A glutamine on one helix of the target, a NIPSNAP domain-containing protein from Gammaproteobacteria, is where CDR1 and CDR2 of the starting nanobody meet, while CDR3 reaches across the neighbouring surface.

Target sequence: MKIVELREYRIKPGKTAEWLSWMREELLPYQRSKGMIIIDTYVRQNEDGSDSFIWLREFASESVRQQVYANTYDQWWVTNIRPRVFTLIEEDSISVKLLQPVEL

Starting nanobody: QWQLVESGGGLVQAGGSLRLSCTASGFTVSKYLMGWYRQTAGNEREWVAFISNDDSTNYADSVKGRFTISRDNAKNTVYLQMNSLKPEDTAVYYCAAIEITDLGGLGAKFYWGQGTPVTVSS

Predicted starting complex, target first:
Amino acid sequence: MKIVELREYRIKPGKTAEWLSWMREELLPYQRSKGMIIIDTYVRQNEDGSDSFIWLREFASESVRQQVYANTYDQWWVTNIRPRVFTLIEEDSISVKLLQPVEL
Amino acid sequence: QWQLVESGGGLVQAGGSLRLSCTASGFTVSKYLMGWYRQTAGNEREWVAFISNDDSTNYADSVKGRFTISRDNAKNTVYLQMNSLKPEDTAVYYCAAIEITDLGGLGAKFYWGQGTPVTVSS
């Protein structure tokens, strides 16, 4: 059963342009190369002046989601990429919701 | 307590076949994403194949059509059947149990076996 993953991150103050540039130039191409399907990406300006990054990812099934995660978020990612993500994103702000697509 | 033990590696001529086994203790292989990886000296481990708990499989492009992953739940064992072997398949082969730990951590947790060496001579 197809799954859509709704993810939201608060971006650290002053880091929005750097985060978006890195996502566009490096992270999204990498994630797509590992089989990730990215539906859309957004920025929301919060009432306190901070920005949040919101994005939707799609997987054909939970099994496919787990396989794509294992190939994307391997030891290399954890060692070399994840630390930099947390220089730009508030780790405790990460929200993930799994959605079932419906045809209306 | 969780242990994975690979076996079945060895020396084989190009064009030959080998079957690798990965027997688990301390957990049930059918509940996890199970995979085979391989590594040559000085390089990162390369993904080879997955089998998911729903029996769906996936393969790296370099091995599609030649390698088959399977699982025997009664023996708590995952196999990699390797056919039409090439010298480029020479590596240490590792079995992995993979736990997706995404509570926003952006990672997976890998439990590795000790590896079984495969040498394909030309």
């Amino acid at each position: 059963m197809k799954i859509v993953e709704l993810r939201e991150y608060r971006i650290k103050p002053g880091k929005t342009a750097e985060w978006l540039s890195w996502m566009r130039e490096e992270l999204l191409p990498y994630q797509r190369s590992k089989g990730m399907i990215i539906i859309d990406t957004y920025v929301r300006q919060n009432e306190d002046g901070s920005d949040s990054f919101i994005w939707l990812r799609e997987f054909a099934s939970e099994s496919v989601r787990q396989q794509v995660y294992a190939n994307t978020y391997d030891q290399w990612w954890v060692t070399n990429i994840r630390p930099r993500v947390f220089t730009l994103i508030e780790e405790d702000s990460i929200s993930v919701k799994l959605l079932q697509p419906v045809e209306l | 307590q969780w242990q994975l033990v690979e076996s079945g590696g060895g020396l084989v001529q190009a064009g030959g076949s080998l079957r690798l086994s990965c027997t688990a203790s301390g957990f049930t292989v059918s509940k996890y994403l199970m995979g085979w990886y391989r590594q040559t000296a000085g390089n990162e481990r390369e993904w080879v194949a997955f089998i998911s708990n729903d029996d769906s499989t996936n393969y790296a492009d370099s091995v599609k059509g030649r390698f088959t992953i399977s699982r025997d739940n009664a023996k708590n064992t995952v196999y990699l059947q390797m056919n039409s072997l090439k010298p480029e398949d020479t590596a240490v082969y590792y079995c992995a149990a993979i736990e997706i730990t995404d509570l926003g951590g952006l990672g997976a947790k890998f439990y590795w076996g000790q590896g079984t060496p495969v040498t394909v001579s030309s």

All structures and outcomes here are computed, and none has been confirmed by experiment. Numbering runs sequentially along each chain, without an antibody scheme. Each mutant is built on the working design, initially the starting nanobody.

Is the S52A, D102F mutant a better binder than the working design?

Prediction: No, it is a poorer binder. In CDR2, Ser52 hydrogen-bonds to target Gln67, which alanine's side chain cannot do. In CDR3, Phe102 improves on aspartate's glancing contacts, packing against target Arg65 and Tyr69 and forming a backbone hydrogen bond to Arg7. The lost serine bond may outweigh these gains.

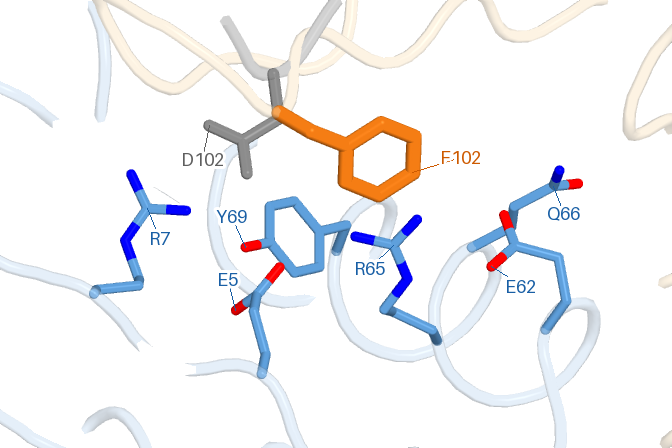
D102F near target Arg7, Arg65 and Tyr69, with the old side chain gray, the new one orange and the target's residues blue. Throughout, dashed lines are the polar contacts of just the one model drawn; only those that persist from model to model count as bonds in the text.

Are L33W and S56V together likely to harm binding?

Prediction: Yes, severely. Leu33 in CDR1 lies against target Gln66 and Gln67, while Ser56 in CDR2 grazes Ser63 and Gln67. The mutant cannot be placed reliably on the target, perhaps because tryptophan is too large for the leucine's space.

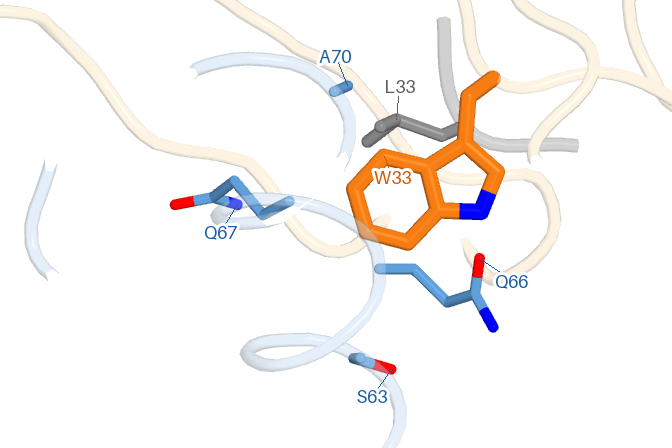
L33W beside target Ser63, Gln66, Gln67 and Ala70.

Is the D54S, G104Y mutant affinity-enhancing, affinity-reducing or neutral?

Prediction: Strongly affinity-reducing. Asp54 in CDR2 hydrogen-bonds to target Ser63, and Gly104 in CDR3 skims target Arg7, Phe86 and Ile94. No dependable complex emerges after the changes, so either shortening the aspartate or crowding the loop could be responsible.

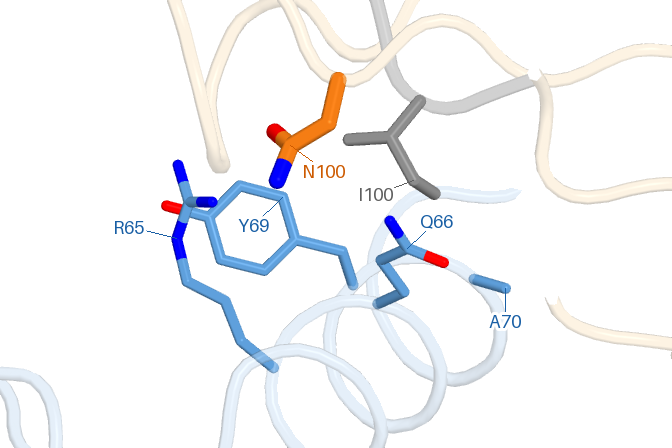
I100N beside target Arg65, Gln66, Tyr69 and Ala70.

That pair is tried just after another. Does the S52Y, I100N mutant bind better than the working design?

Prediction: No, far worse. The changes replace Ser52, the hydrogen-bond partner of target Gln67, and CDR3's Ile100, which rests on target Gln66 and Tyr69. The mutant has no trustworthy bound position. A bulky ring in the serine's place is a plausible cause, as is the loss of nonpolar packing.

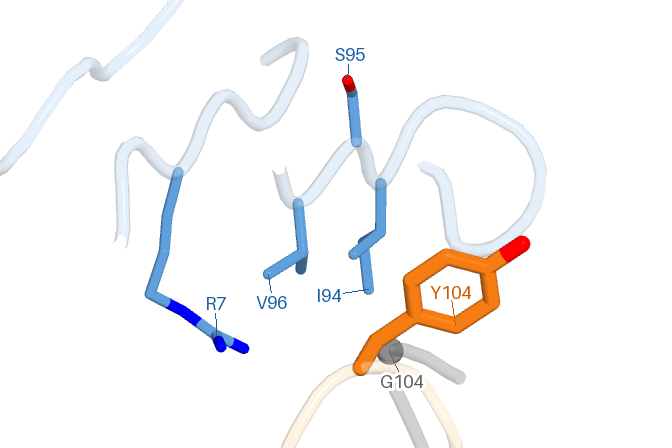
G104Y beside target Arg7, Ile94, Ser95 and Val96.

Should G105L with F110Y, both in CDR3, be expected to hurt binding?

Prediction: Yes, it is likely harmful. Leu105, like the glycine, only brushes the target around Arg82. Phe110 packs against target Ala70 and Asp74; tyrosine keeps the Asp74 contact and hydrogen-bonds to the Ala70 backbone. Binder Leu103 also gains a backbone bond to target Arg7, so the contacts do not explain the decline.

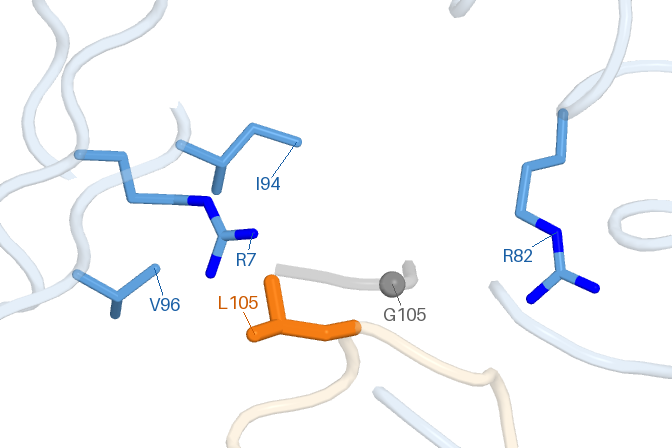
G105L near target Arg7, Arg82, Ile94 and Val96.

Does S56L raise affinity, lower it or leave it alone?

Prediction: It raises affinity. Where serine hardly reaches the helix, Leu56 in CDR2 packs against target Ser63 and Val64 and makes a backbone hydrogen bond to Gln67. Covering this patch with a nonpolar side chain probably outweighs the loss of binder Phe110's contact with target Asp74. S56L joins the working design.

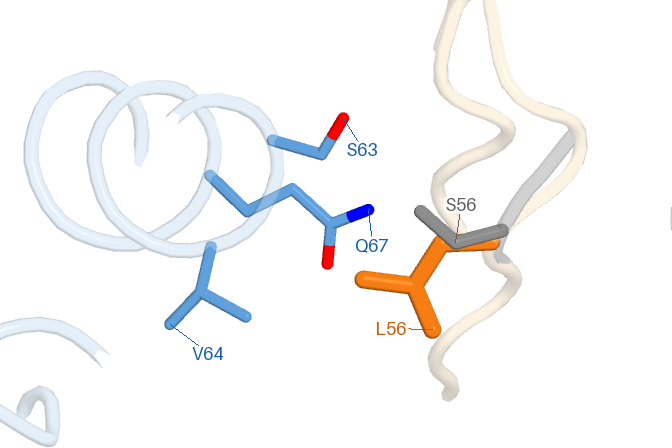
S56L beside target Ser63, Val64 and Gln67.

Do N58E and A108T make a better binder?

Prediction: No, a much poorer one. In CDR2, Glu58 rests against target Gln67, which asparagine only grazes, but binder Ser52 loses its hydrogen bond there. In CDR3, Thr108 remains as loosely engaged near target Tyr73 as alanine. Disturbance around Gln67 may be the cause, though the changes are not separated.

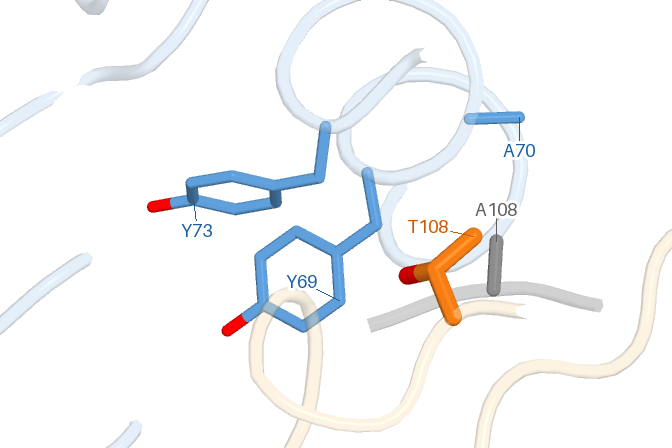
A108T beside target Tyr69, Ala70 and Tyr73.

Is D102Q with A108W likely to damage binding?

Prediction: Yes, badly. In the working design, Asp102 forms a salt bridge with target Arg65, and Ala108 sits lightly by target Ala70 and Tyr73. The mutant yields no credible complex. Glutamine lacks the charge for that bridge, and tryptophan may not fit beside the helix.

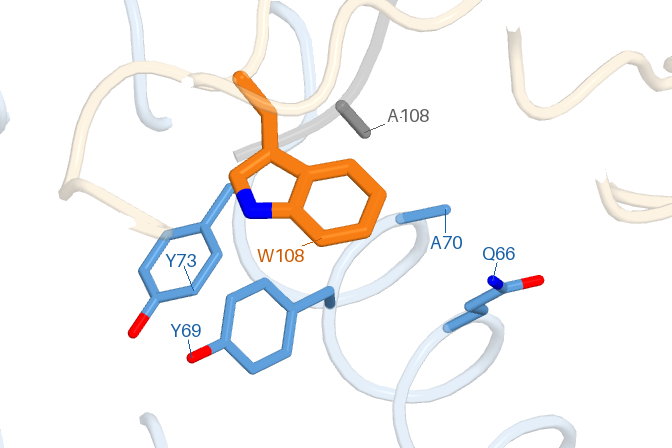
A108W beside target Gln66, Tyr69, Ala70 and Tyr73.

How should the S52A, L56I mutant be classed: enhancing, reducing or neutral?

Prediction: Strongly affinity-reducing. Ala52 gives up the hydrogen bond to target Gln67. Ile56 still meets target Ser63 but loses leucine's packing against Val64 and its backbone bond to Gln67. Both the missing hydroxyl and isoleucine's earlier branching could loosen CDR2.

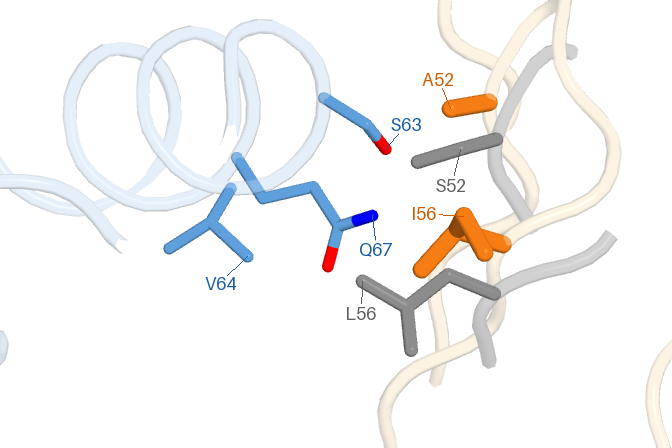
L56I and S52A beside target Ser63, Val64 and Gln67.

Does the D55G mutant outperform the working design?

Prediction: No, they are on par. Neither aspartate nor glycine at this CDR2 position keeps any lasting contact with the target, which probably explains the indifference. The working design retains Asp55.

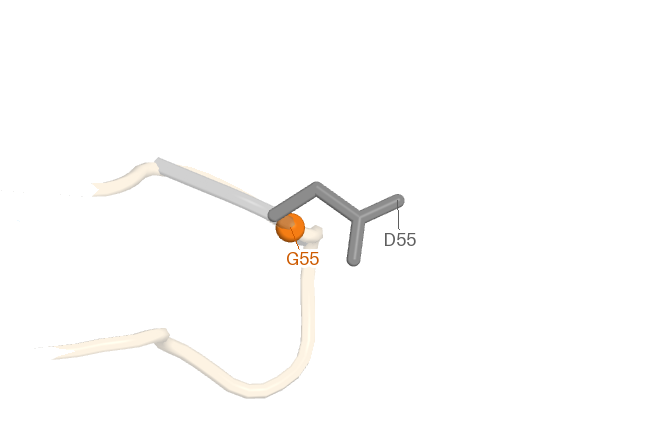
D55G, with no target residue close enough to be drawn.

Are I100T and A108V likely to be harmful?

Prediction: No, likely beneficial. Thr100 eases away from target Gln66 and Tyr69, where isoleucine packs, while Val108 settles against target Tyr69 and Tyr73 in place of alanine's faint contacts. Binder Phe110 regains target Asp74. Valine's added surface may help, but neither change can be credited alone. Both are carried forward.

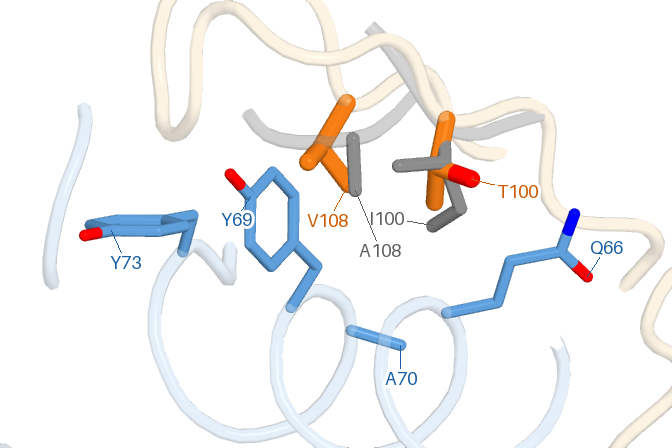
I100T and A108V beside target Gln66, Tyr69, Ala70 and Tyr73.

Is N53L enhancing, reducing or neutral for affinity?

Prediction: Affinity-reducing. This CDR2 change trades a marginal contact with target Ser63 for one with Gln66. Elsewhere, CDR3 gains contacts with target Arg7 and Tyr73, while binder Glu44 leaves target Trp76. These mixed shifts offer no clear explanation.

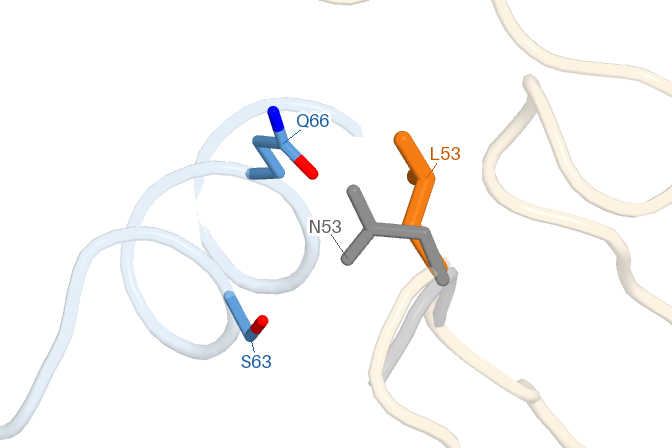
N53L near target Ser63 and Gln66.

Is the G104K, G105S mutant a better binder than the working design?

Prediction: Yes, it is the better binder. In CDR3, Lys104 packs against target Ile94, whereas glycine only skims Arg7, Tyr69 and Tyr73. Ser105 preserves the backbone hydrogen bond to target Arg82. New hydrogen bonds link binder Asn58 to target Gln67 and binder Thr100 to target Arg65, suggesting a better overall seating. Both changes enter the working design.

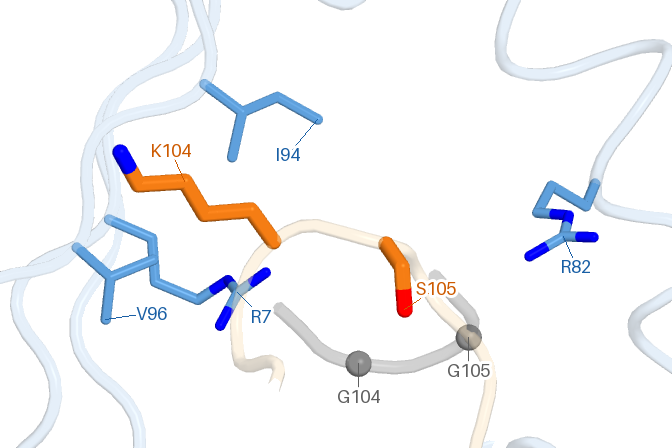
G105S and G104K near target Arg7, Arg82, Ile94 and Val96, with the old binder laid onto the new pose.

Is the reversion V108A likely to hurt binding?

Prediction: No, it is likely neutral. Alanine loses valine's packing against target Tyr69, Ala70 and Tyr73 but keeps the backbone-to-backbone bond with Tyr73. Binder Phe110 picks up target Ala70, and binder Asn58 loses its bond to Gln67. Valine's extra bulk seems dispensable in this setting, though Val108 stays.

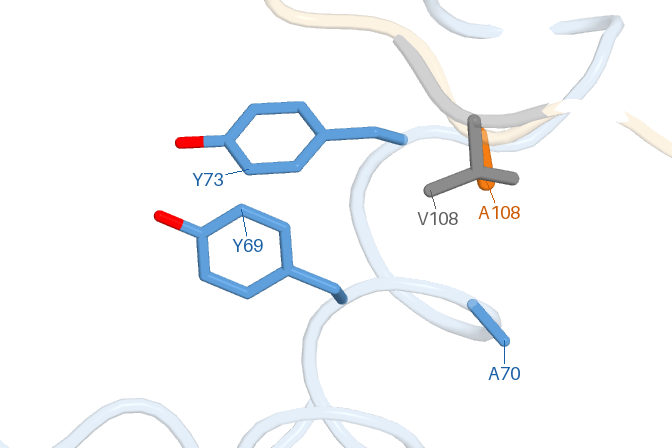
V108A beside target Tyr69, Ala70 and Tyr73.

Do L33W and T100W increase affinity, decrease it or make no difference?

Prediction: They decrease it sharply. Binder Leu33 fits against target Gln66 and Gln67, while binder Thr100 hydrogen-bonds to Arg65 and contacts Gln66 and Tyr69. With the tryptophans, no reliable bound arrangement appears, probably because large rings crowd the helix.

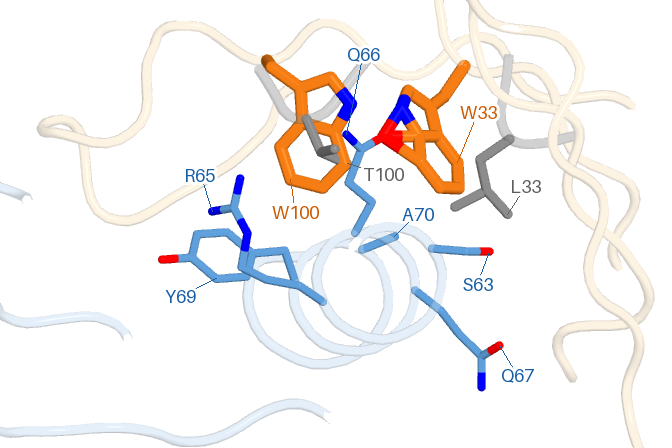
T100W and L33W beside target Arg65, Gln66, Gln67 and Tyr69.

Does the reversion K104G give a better binder?

Prediction: No, a poorer one. Glycine loses the packing against target Ile94, and the hydrogen bonds from binder Asn58 and Thr100 disappear, despite new CDR3 contacts with target Arg7, Ala70 and Tyr73. Because Ser105 remains, this isolates a contribution from Lys104, plausibly through the nonpolar stem of its side chain. The lysine stays.

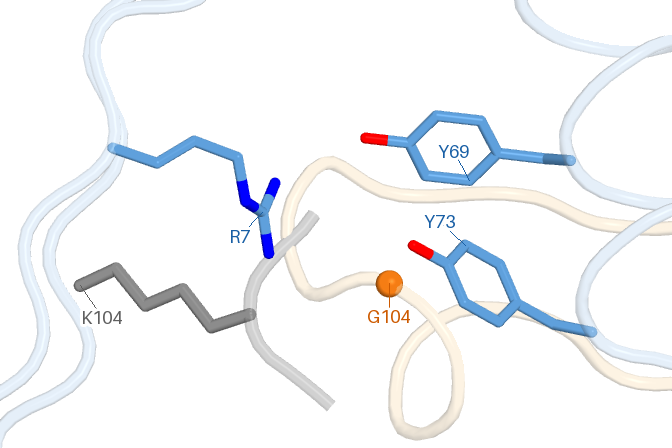
K104G near target Arg7, Tyr69 and Tyr73, with the old binder laid onto the new pose.

The best design overall carries S56L, I100T, G104K, G105S and A108V, and is predicted to bind far better than the starting nanobody.

Final sequence: QWQLVESGGGLVQAGGSLRLSCTASGFTVSKYLMGWYRQTAGNEREWVAFISNDDLTNYADSVKGRFTISRDNAKNTVYLQMNSLKPEDTAVYYCAAIETTDLKSLGVKFYWGQGTPVTVSS

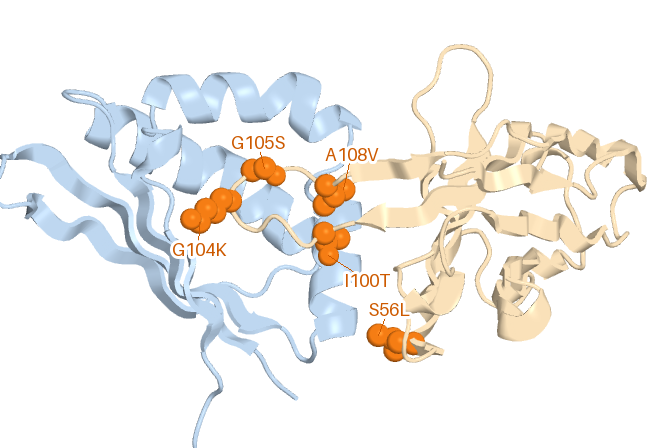
The whole final complex, with the target pale blue, the binder pale orange and the side chains that differ from the start as orange spheres.

The predictions favor a binder that surrounds target Gln67 and its helix with compact polar groups and well-fitted nonpolar ones. Binder Ser52 and Asn58 hydrogen-bond to Gln67, and binder Asp54 to target Ser63. The binder's Leu33, Trp47, Phe50 and Ile98 supply packing, and its Leu56 covers target Ser63 and Val64.

In CDR3, they favor a small hydrogen-bonding Thr100 by target Arg65 and a long Lys104 against target Ile94. Binder Leu103 covers target Tyr69, Val96 and Leu98, while binder Leu106 covers target Tyr73, Val85 and Phe86. The backbones at binder positions 105 and 108 bond to target Arg82 and Tyr73, and either alanine or valine serves at 108.

They disfavor leucine at binder position 53 and a return to glycine at 104. Replacing Ser52, or putting large aromatics at binder positions 33, 100, 104 or 108, also looks best avoided, although that evidence comes only from paired changes.